# Designing a minibinder against a bacterial cupin domain

The target is a bacterial cupin domain protein, a member of a family built around a small β-barrel. The sequence used here may represent one domain of the full protein.

Target sequence: MSKHKTMTDRQQIAADWAARGFSCELWTDPPGQRWEGFTHATDEVVIVLEGEMEFEVEGQVHHPQPGEELFIPAGASHSARNIGGQTARWLYGYGAGHEE

The site spans several β-strands and their neighbouring loops. The strands present the aromatic side chains of Trp27, Trp35, Phe38, Tyr92 and Tyr94, along with acidic Glu25. The loops contribute Gly21, the stretch from Thr39 to Thr42, and Gly95.

The binder is a helical protein of 92 residues that meets this surface with helix 2, helix 3 and the loop between them.

Starting binder sequence: SLSEREFRAFLAFLREVQELARAQREDSAHRDMFEQMVEQLEEAGPEGISRRTVRIWLEYAGKYLRRLARRGVPGADRLLREADRLERELFQ

Here is the predicted structure of the unmutated complex.
């Protein structure tokens, strides 16, 4: 009972992100999947739901715990890597872009 | 969210980028990335992807295609023109 938080958290995270102006999309990566060299004009938030992920933001490496939000500022160069031995599940959200 | 027509056009574009990326033997990261983009888009459908994500993926694909075009990879220039057309159609 007291440990019921992770998967029901997707709906709660999506609602929180929407209230803050962020989209929310689920992503799944097989072991070893890499997302290298992203930059974009909007802020980004990520939360790992399951598995072990490494995020590199402006050359700084982060290993957020499941449920821990990582903020990636607009324009920051970043990469995401599944460094675990299992499928990773994570959420990403983008803020309002330059269309504002 | 995308209309059905917009979704099919974007998905068709990503599938062509995936095909081109598959031929690039020394860049497994980009091969795997575009394969995952296509797979996730197919699963999500037009209602399951935000227009913000579509724009970012188009921009990312464009950067990738420009790099391939500078290396003389056949087909990269045509797909780059397709990416520009989709950007105009979806966001202008």
């Amino acid at each position: 009972m007291s440990k019921h938080k992770t998967m029901t958290d997707r709906q709660q995270i999506a609602a929180d992100w929407a209230a803050r102006g962020f989209s929310c999309e689920l992503w799944t990566d097989p072991p070893g999947q890499r997302w290298e060299g992203f930059t974009h004009a909007t802020d980004e938030v990520v939360i790992v739901l399951e598995g072990e992920m490494e995020f590199e933001v402006e050359g700084q490496v982060h290993h957020p715990q499941p449920g821990e939000e990582l903020f990636i500022p607009a324009g920051a160069s970043h990469s995401a890597r599944n460094i675990g031995g299992q499928t990773a599940r994570w959420l990403y959200g983008y803020g309002a872009g330059h269309e504002e | 969210s995308l209309s059905e027509r917009e979704f099919r056009a974007f998905l068709a574009f990503l599938r062509e980028v995936q095909e081109l990326a598959r031929a690039q033997r020394e860049d497994s990261a980009h091969r795997d990335m575009f394969e995952q983009m296509v797979e996730q888009l197919e699963e999500a459908g037009p209602e399951g992807i935000s227009r913000r994500t579509v724009r970012i993926w188009l921009e990312y694909a464009g950067k990738y295609l420009r790099r391939l075009a500078r290396r003389g990879v056949p087909g990269a220039d045509r797909l780059l023109r397709e990416a520009d057309r989709l950007e105009r159609e979806l966001f202008q």

All structures and binding effects described here come from computation, and none is an experimental measurement. Each variant is built on the incumbent, the best design up to that point, and compared with it. Swaps always refer to binder residues.

## Arg52 and the polar contacts beside Trp27

R52A is predicted to bind far more weakly than the starting design. The binder's Arg52, on helix 3, hydrogen-bonds to the backbone of target Gly21, Tyr94 and Gly95 and lies against the latter two. Arginine has the reach and the donor groups to bridge separate stretches of backbone, while alanine has neither. No reliable bound structure emerges for the variant, which suggests that this side chain helps fix the whole binder in place.

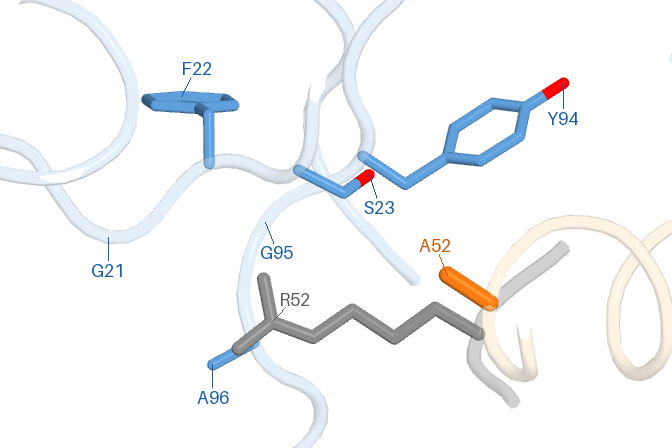
R52A near target Gly21, Tyr94 and Gly95, with the old side chain in gray, the new one in orange and target residues in blue. The close-ups each come from a single predicted structure, whose polar contacts are dashed; the text follows the consensus of the predictions, so the two can differ.

With Q36W + Q40Y + T53V, the modelled interface deteriorates sharply. In the incumbent, Gln36 and Gln40 of helix 2 both rest against target Trp27 and hydrogen-bond to the Thr28 backbone, while Thr53 of helix 3 bonds to target Glu25. The swaps replace two flexible amides with bulky rings and remove the threonine hydroxyl. Crowding and lost hydrogen bonds are both plausible causes, but the variant has no dependable pose and the three effects cannot be separated.

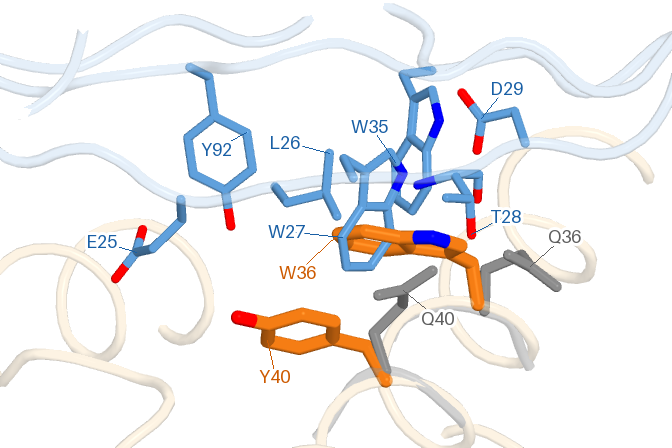
Q36W and Q40Y, with the variant laid onto the earlier design's pose, near target Trp27, Thr28 and Trp35.

T53F alone is expected to be a weaker binder. The new phenylalanine keeps threonine's contact with target Tyr92 and reaches Trp27, but it cannot hydrogen-bond to Glu25. The binder's Trp57 also trades target Trp27 for Trp35 and Phe38, and its Lys63 gains a bond to the Thr39 backbone. The extra aromatic contact apparently does not repay the loss of a small polar partner for the carboxylate.

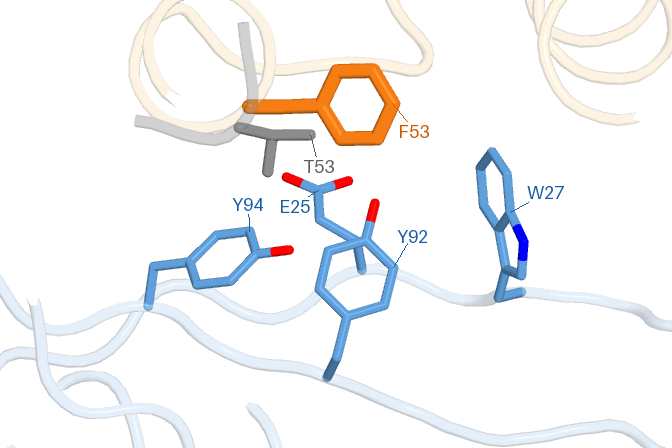
T53F among target Glu25, Trp27, Tyr92 and Tyr94.

The swap Q36L is predicted to impair binding. Leucine keeps glutamine's contacts with target Trp27 and Trp35 and adds Pro30 and Gln33, while the binder's Met33 now touches Trp27. What disappears is the hydrogen bond to the target's Thr28 backbone. Covering an exposed backbone group without offering it a partner can be costly, which may explain why broader contact does not help.

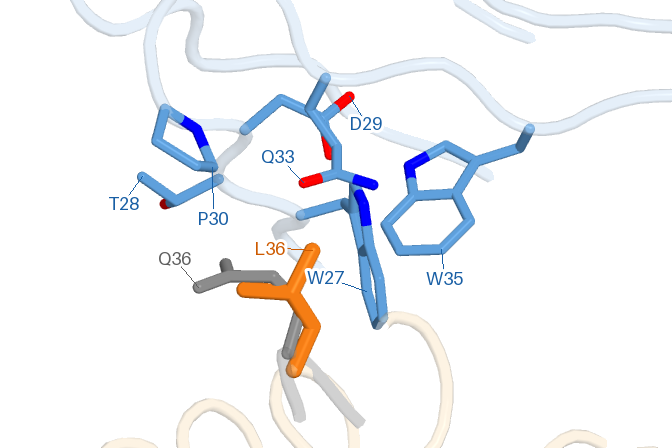
L36 after the Q36L swap, beside target Trp27, Thr28, Pro30, Gln33 and Trp35.

## Along helix 3 and across to helix 2

L58N leaves predicted binding essentially unchanged. Position 58 is on helix 3, but neither leucine nor asparagine makes a lasting contact with the target. That probably explains why the interface tolerates a change from hydrophobic to polar here.

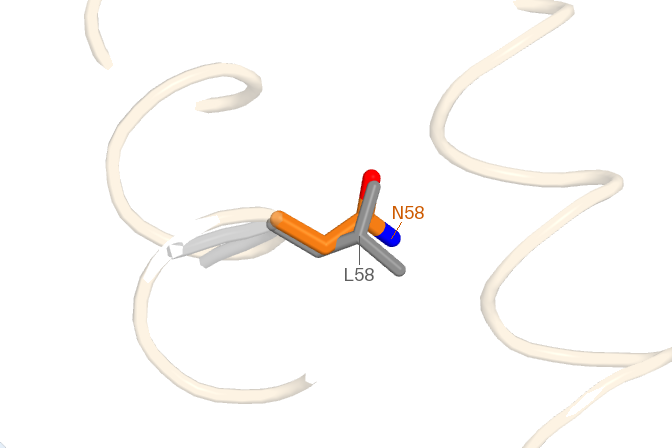
L58N, with no target residue close enough to be drawn.

Q40V + E59S + K63N is predicted to destabilize the complex. Val40 still touches target Trp27 but cannot keep glutamine's bond to the Thr28 backbone, and the shorter Asn63 loses lysine's bond to target Thr39. Position 59 has no persistent contact before or after. Elsewhere, the binder's Gln36 leaves target Trp35 and its Ser50 loses one hydrogen bond to Glu25. The polar network thins in several places, so no single swap can be blamed.

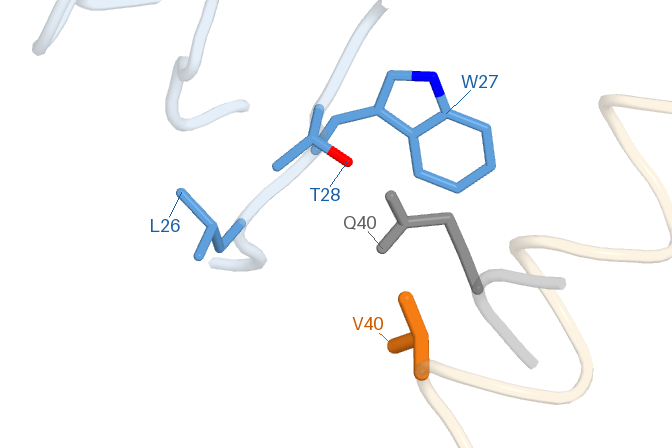
Q40V next to target Leu26, Trp27 and Thr28.

Reversing a charge with E59K makes no appreciable difference to the modelled interface. The binder's Glu59 has no stable partner on the target, and the lysine only grazes Glu100 at the target's C-terminus. Opposite charges attract, but such a marginal, probably solvent-exposed encounter seems to be worth little.

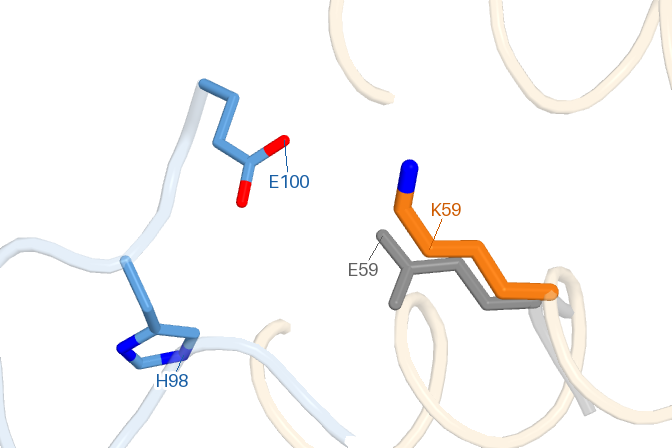
E59K near target His98 and Glu100.

Y60L is predicted to bind more weakly. The binder's Tyr60, on helix 3, lies against target Phe38 and hydrogen-bonds to the backbone of target Glu36. Leucine preserves only the nonpolar contact. Helix 2 adjusts too: Ala29, Met33 and Met37 gain contacts with the target's tryptophans, but Met33 loses Phe38, Gln36 loses Trp35, and Gln40 loses its bond to Thr28. Tyrosine's combination of a ring and a far-reaching hydroxyl seems to suit this spot better than a purely aliphatic side chain.

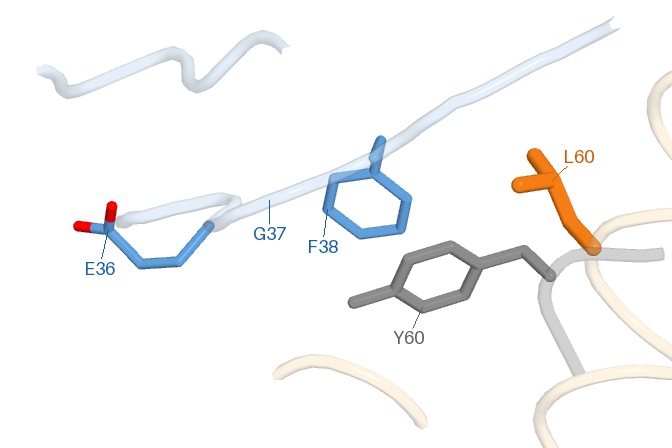
Y60L beside target Glu36, Gly37 and Phe38.

I56T + Y60K + F91Y is expected to be a much weaker binder. In the incumbent, Ile56 sits against target His40 and Tyr94, next to Tyr60's contact with Phe38, while Phe91 on helix 4 makes no regular contact. The variant cannot be placed on the target with confidence. Turning two neighbouring positions polar or charged plausibly spoils the face that helix 3 offers these rings, although neither swap is tested alone.

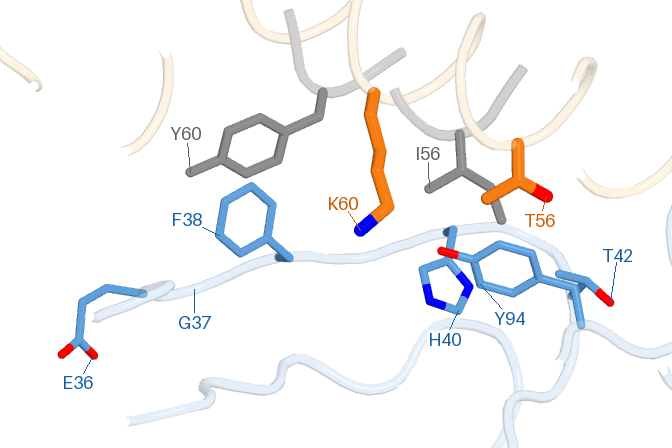
I56T and Y60K near target Glu36, Phe38, His40 and Tyr94.

## The aromatic surface and its margins

W57H is predicted to bind more tightly. Histidine keeps the contact that tryptophan made from helix 3 to target Trp27, and the binder's Ile56 now reaches target Phe38 as well. The smaller ring may let the helix settle more comfortably against an already bulky surface, though the contacts give only a partial explanation. This variant becomes the incumbent.

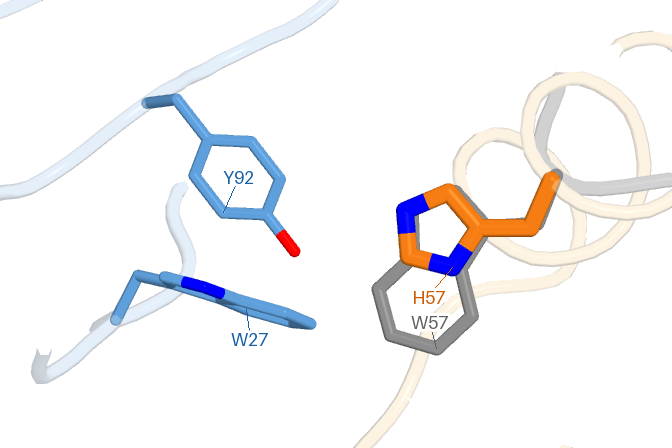
W57H beside target Trp27 and Tyr92.

The combination M37F + Q40F + Y60N is predicted to impair binding severely. On helix 2, Phe37 adds target Trp27 to the Trp35 contact that methionine made, and Phe40 stays on Trp27. Asn60 still touches target Phe38 but loses tyrosine's bond to the Glu36 backbone. The binder's His57 shifts from Trp27 to Phe38, its Gln36 leaves Trp35, and its Arg52 loses the bond to Gly21. Two new rings may crowd Trp27 and displace helix 3, but the loss of Tyr60 could matter as much.

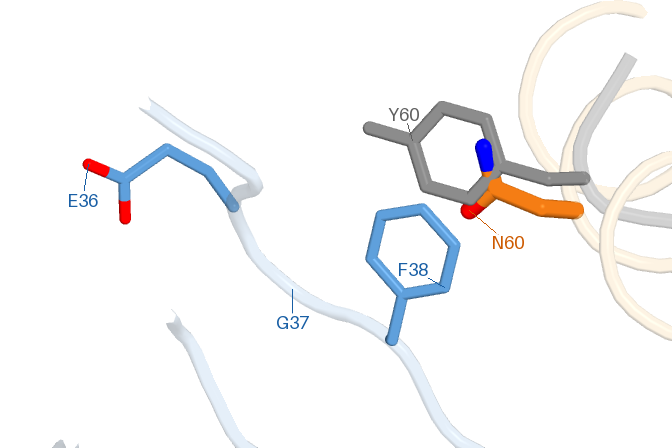
Y60N near target Glu36, Gly37 and Phe38.

With R55M, the modelled interface deteriorates. The binder's Arg55, on helix 3, only brushes target His98 and Glu99. Methionine makes no sustained contact, and the binder's Met33 also loses target Phe38. A positive charge near the target's acidic tail may be useful, but these sparse contacts do not really account for the result.

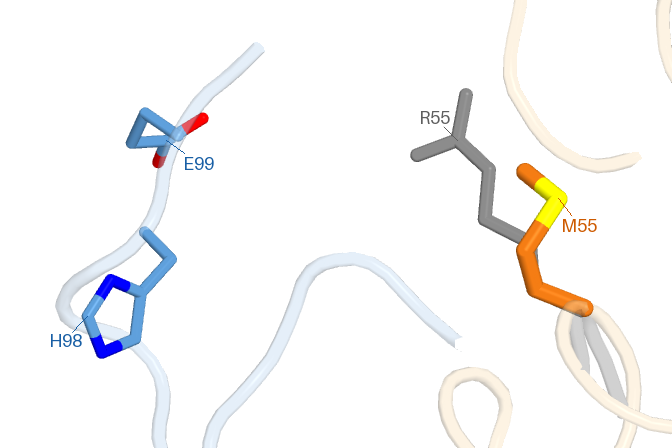
R55M near target His98 and Glu99.

Q36M + S50T + I56V is expected to be a weaker binder than the incumbent. Met36 retains target Trp35 but gives up the Gln33 contact and the Thr28 backbone bond. In the connecting loop, Thr50 keeps both of serine's hydrogen bonds to target Glu25 and adds nonpolar contact. Val56 touches the same target rings as isoleucine: Phe38, His40 and Tyr94. The binder's Arg52 and Thr53 gain contact with Gly95 and Glu25 respectively, while its Tyr60 loses the bond to target Glu36. Given Q36L, position 36 is a likely contributor, though it is not isolated here.

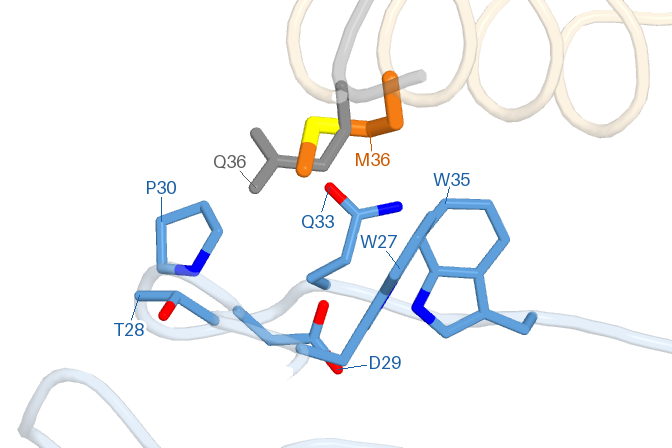
Q36M among target Trp27, Thr28, Gln33 and Trp35.

M33L is predicted to stabilize the complex. On helix 2, leucine keeps methionine's contacts with target Trp35 and Phe38 and adds Trp27. The binder's Asp32 now touches and hydrogen-bonds to target Gln33, and the binder's Gln36 moves from that residue to Trp27. Contacts from Met37 to Trp35 and from Ile56 to Phe38 are lost. A branched, less flexible hydrophobe appears to fit well among the three target rings. M33L joins W57H in the incumbent.

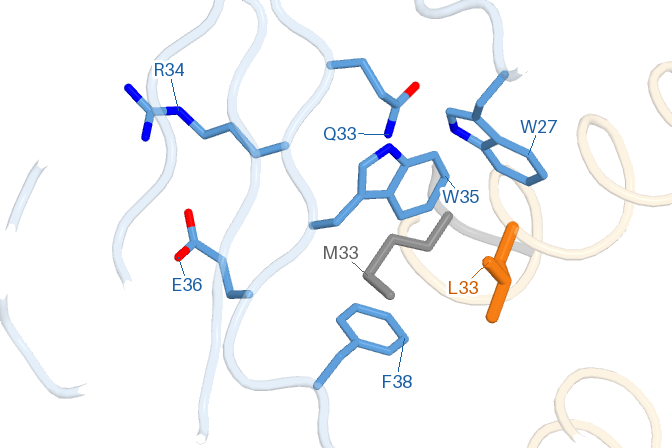
M33L among target Trp27, Trp35 and Phe38.

## The Glu36–Ala41 stretch and the Glu25 strand

S28A + A29Q + I56V is predicted to bind about as tightly as the incumbent. Position 28 on helix 2 stays clear of the target. Where Ala29 only skimmed target Trp35, glutamine reaches Phe38 and hydrogen-bonds to the Glu36 backbone. Val56 keeps target His40 and Tyr94, and the binder's Glu59 now touches His40 and bonds to the Ala41 backbone. The binder's Thr53 gains contact with Glu25 but loses a hydrogen bond to Tyr92, and its Gln36 loses one to Asp29. Gains and losses seem to cancel, and the swaps are not kept.

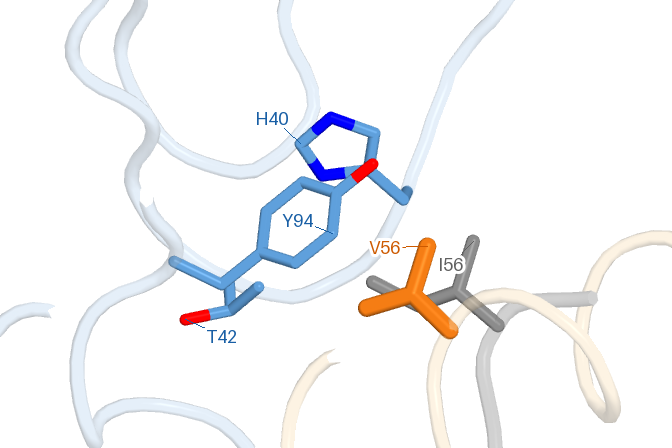
I56V beside target His40, Thr42 and Tyr94.

A29Q + I56V + K63Q is predicted to improve binding. Gln29 again bonds to the target's Glu36 backbone, lying against Glu36 and Phe38, and Val56 retains His40 and Tyr94. Lys63 has no steady partner in this incumbent, whereas Gln63 bonds to the target's Thr39 backbone. The binder's Glu59 again engages His40 and Ala41, and its Thr53 gains contact with Glu25. Lost are the Gln36 bond to target Asp29, one Ser50 bond to Glu25, and the Met37 contact with Trp27.

Comparison with the previous variant points toward Gln63, whose neutral amide suits exposed backbone. However, the two also differ at position 28, so the credit is uncertain. All three swaps are carried forward.

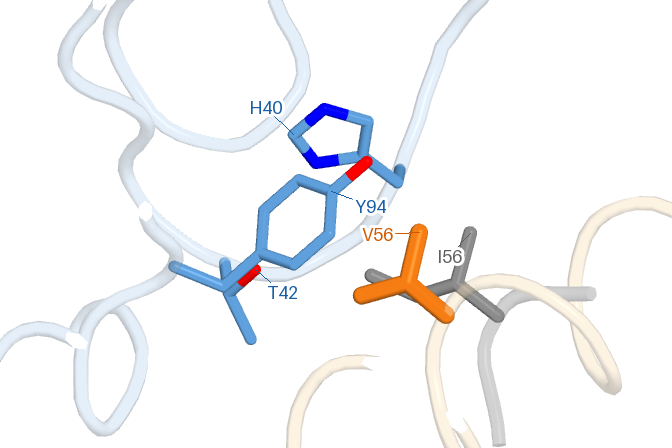
I56V, from the variant that also carries A29Q and K63Q, near target His40, Thr42 and Tyr94.

T53I is predicted to destabilize the complex substantially. Isoleucine touches target Glu25, Tyr92 and Tyr94 just as threonine does, but it cannot hydrogen-bond to the carboxylate. On helix 2, Leu33 and Gln40 both lose target Trp27, and Gln40 also loses a bond to the Leu26 backbone. As with T53F, a larger nonpolar side chain probably leaves Glu25 short of a partner and disturbs the surrounding fit.

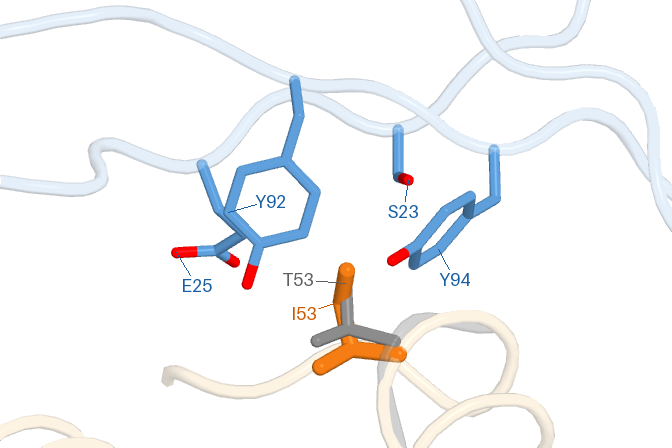
T53I among target Ser23, Glu25, Tyr92 and Tyr94.

## The resulting design

The best design overall carries A29Q + M33L + I56V + W57H + K63Q. It is predicted to bind far more tightly than the starting design, and its interface is modelled with confidence.

Final binder sequence: SLSEREFRAFLAFLREVQELARAQREDSQHRDLFEQMVEQLEEAGPEGISRRTVRVHLEYAGQYLRRLARRGVPGADRLLREADRLERELFQ

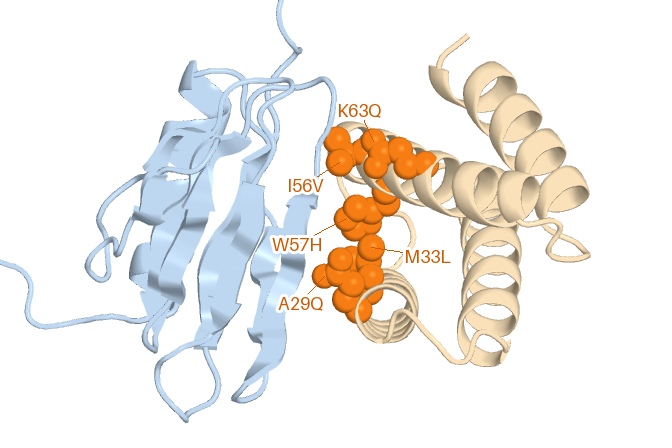
The whole final complex, with the target in pale blue, the binder in pale orange and side chains that differ from the start as orange spheres.

## What this target wants from a binder

The predictions favor moderately sized side chains against the target's aromatic rings, surrounded by hydrogen bonds to its backbone and to Glu25. The clearest requirements are on helix 3. Binder position 52 favors arginine, which reaches the target's Gly21 backbone and lies along Tyr94 to Ala96. Position 53 favors a small hydroxyl-bearing residue for Glu25, which the backbone of the binder's Ser50 also engages.

Over the rings, the models prefer leucine at binder position 33, tyrosine at 60 and histidine over tryptophan at 57, although His57 is not among the final model's steady contacts. Isoleucine or valine serves at 56. Glutamine at 36 supplies both contact with target Trp27 and a backbone bond. Glutamines at 29, 40 and 63 also bond to target backbone, though the evidence for them comes from combined swaps. The binder's Asp32 and Glu59 complete the rim, and Arg55 is worth keeping despite its slight contact.

The main thing to avoid is trading a hydrogen bond for more hydrophobic surface, especially at binder positions 36 and 53. Variants that add large rings beside target Trp27, or put small polar or charged residues at 60, are also predicted to bind much more weakly, though only as part of multiple swaps.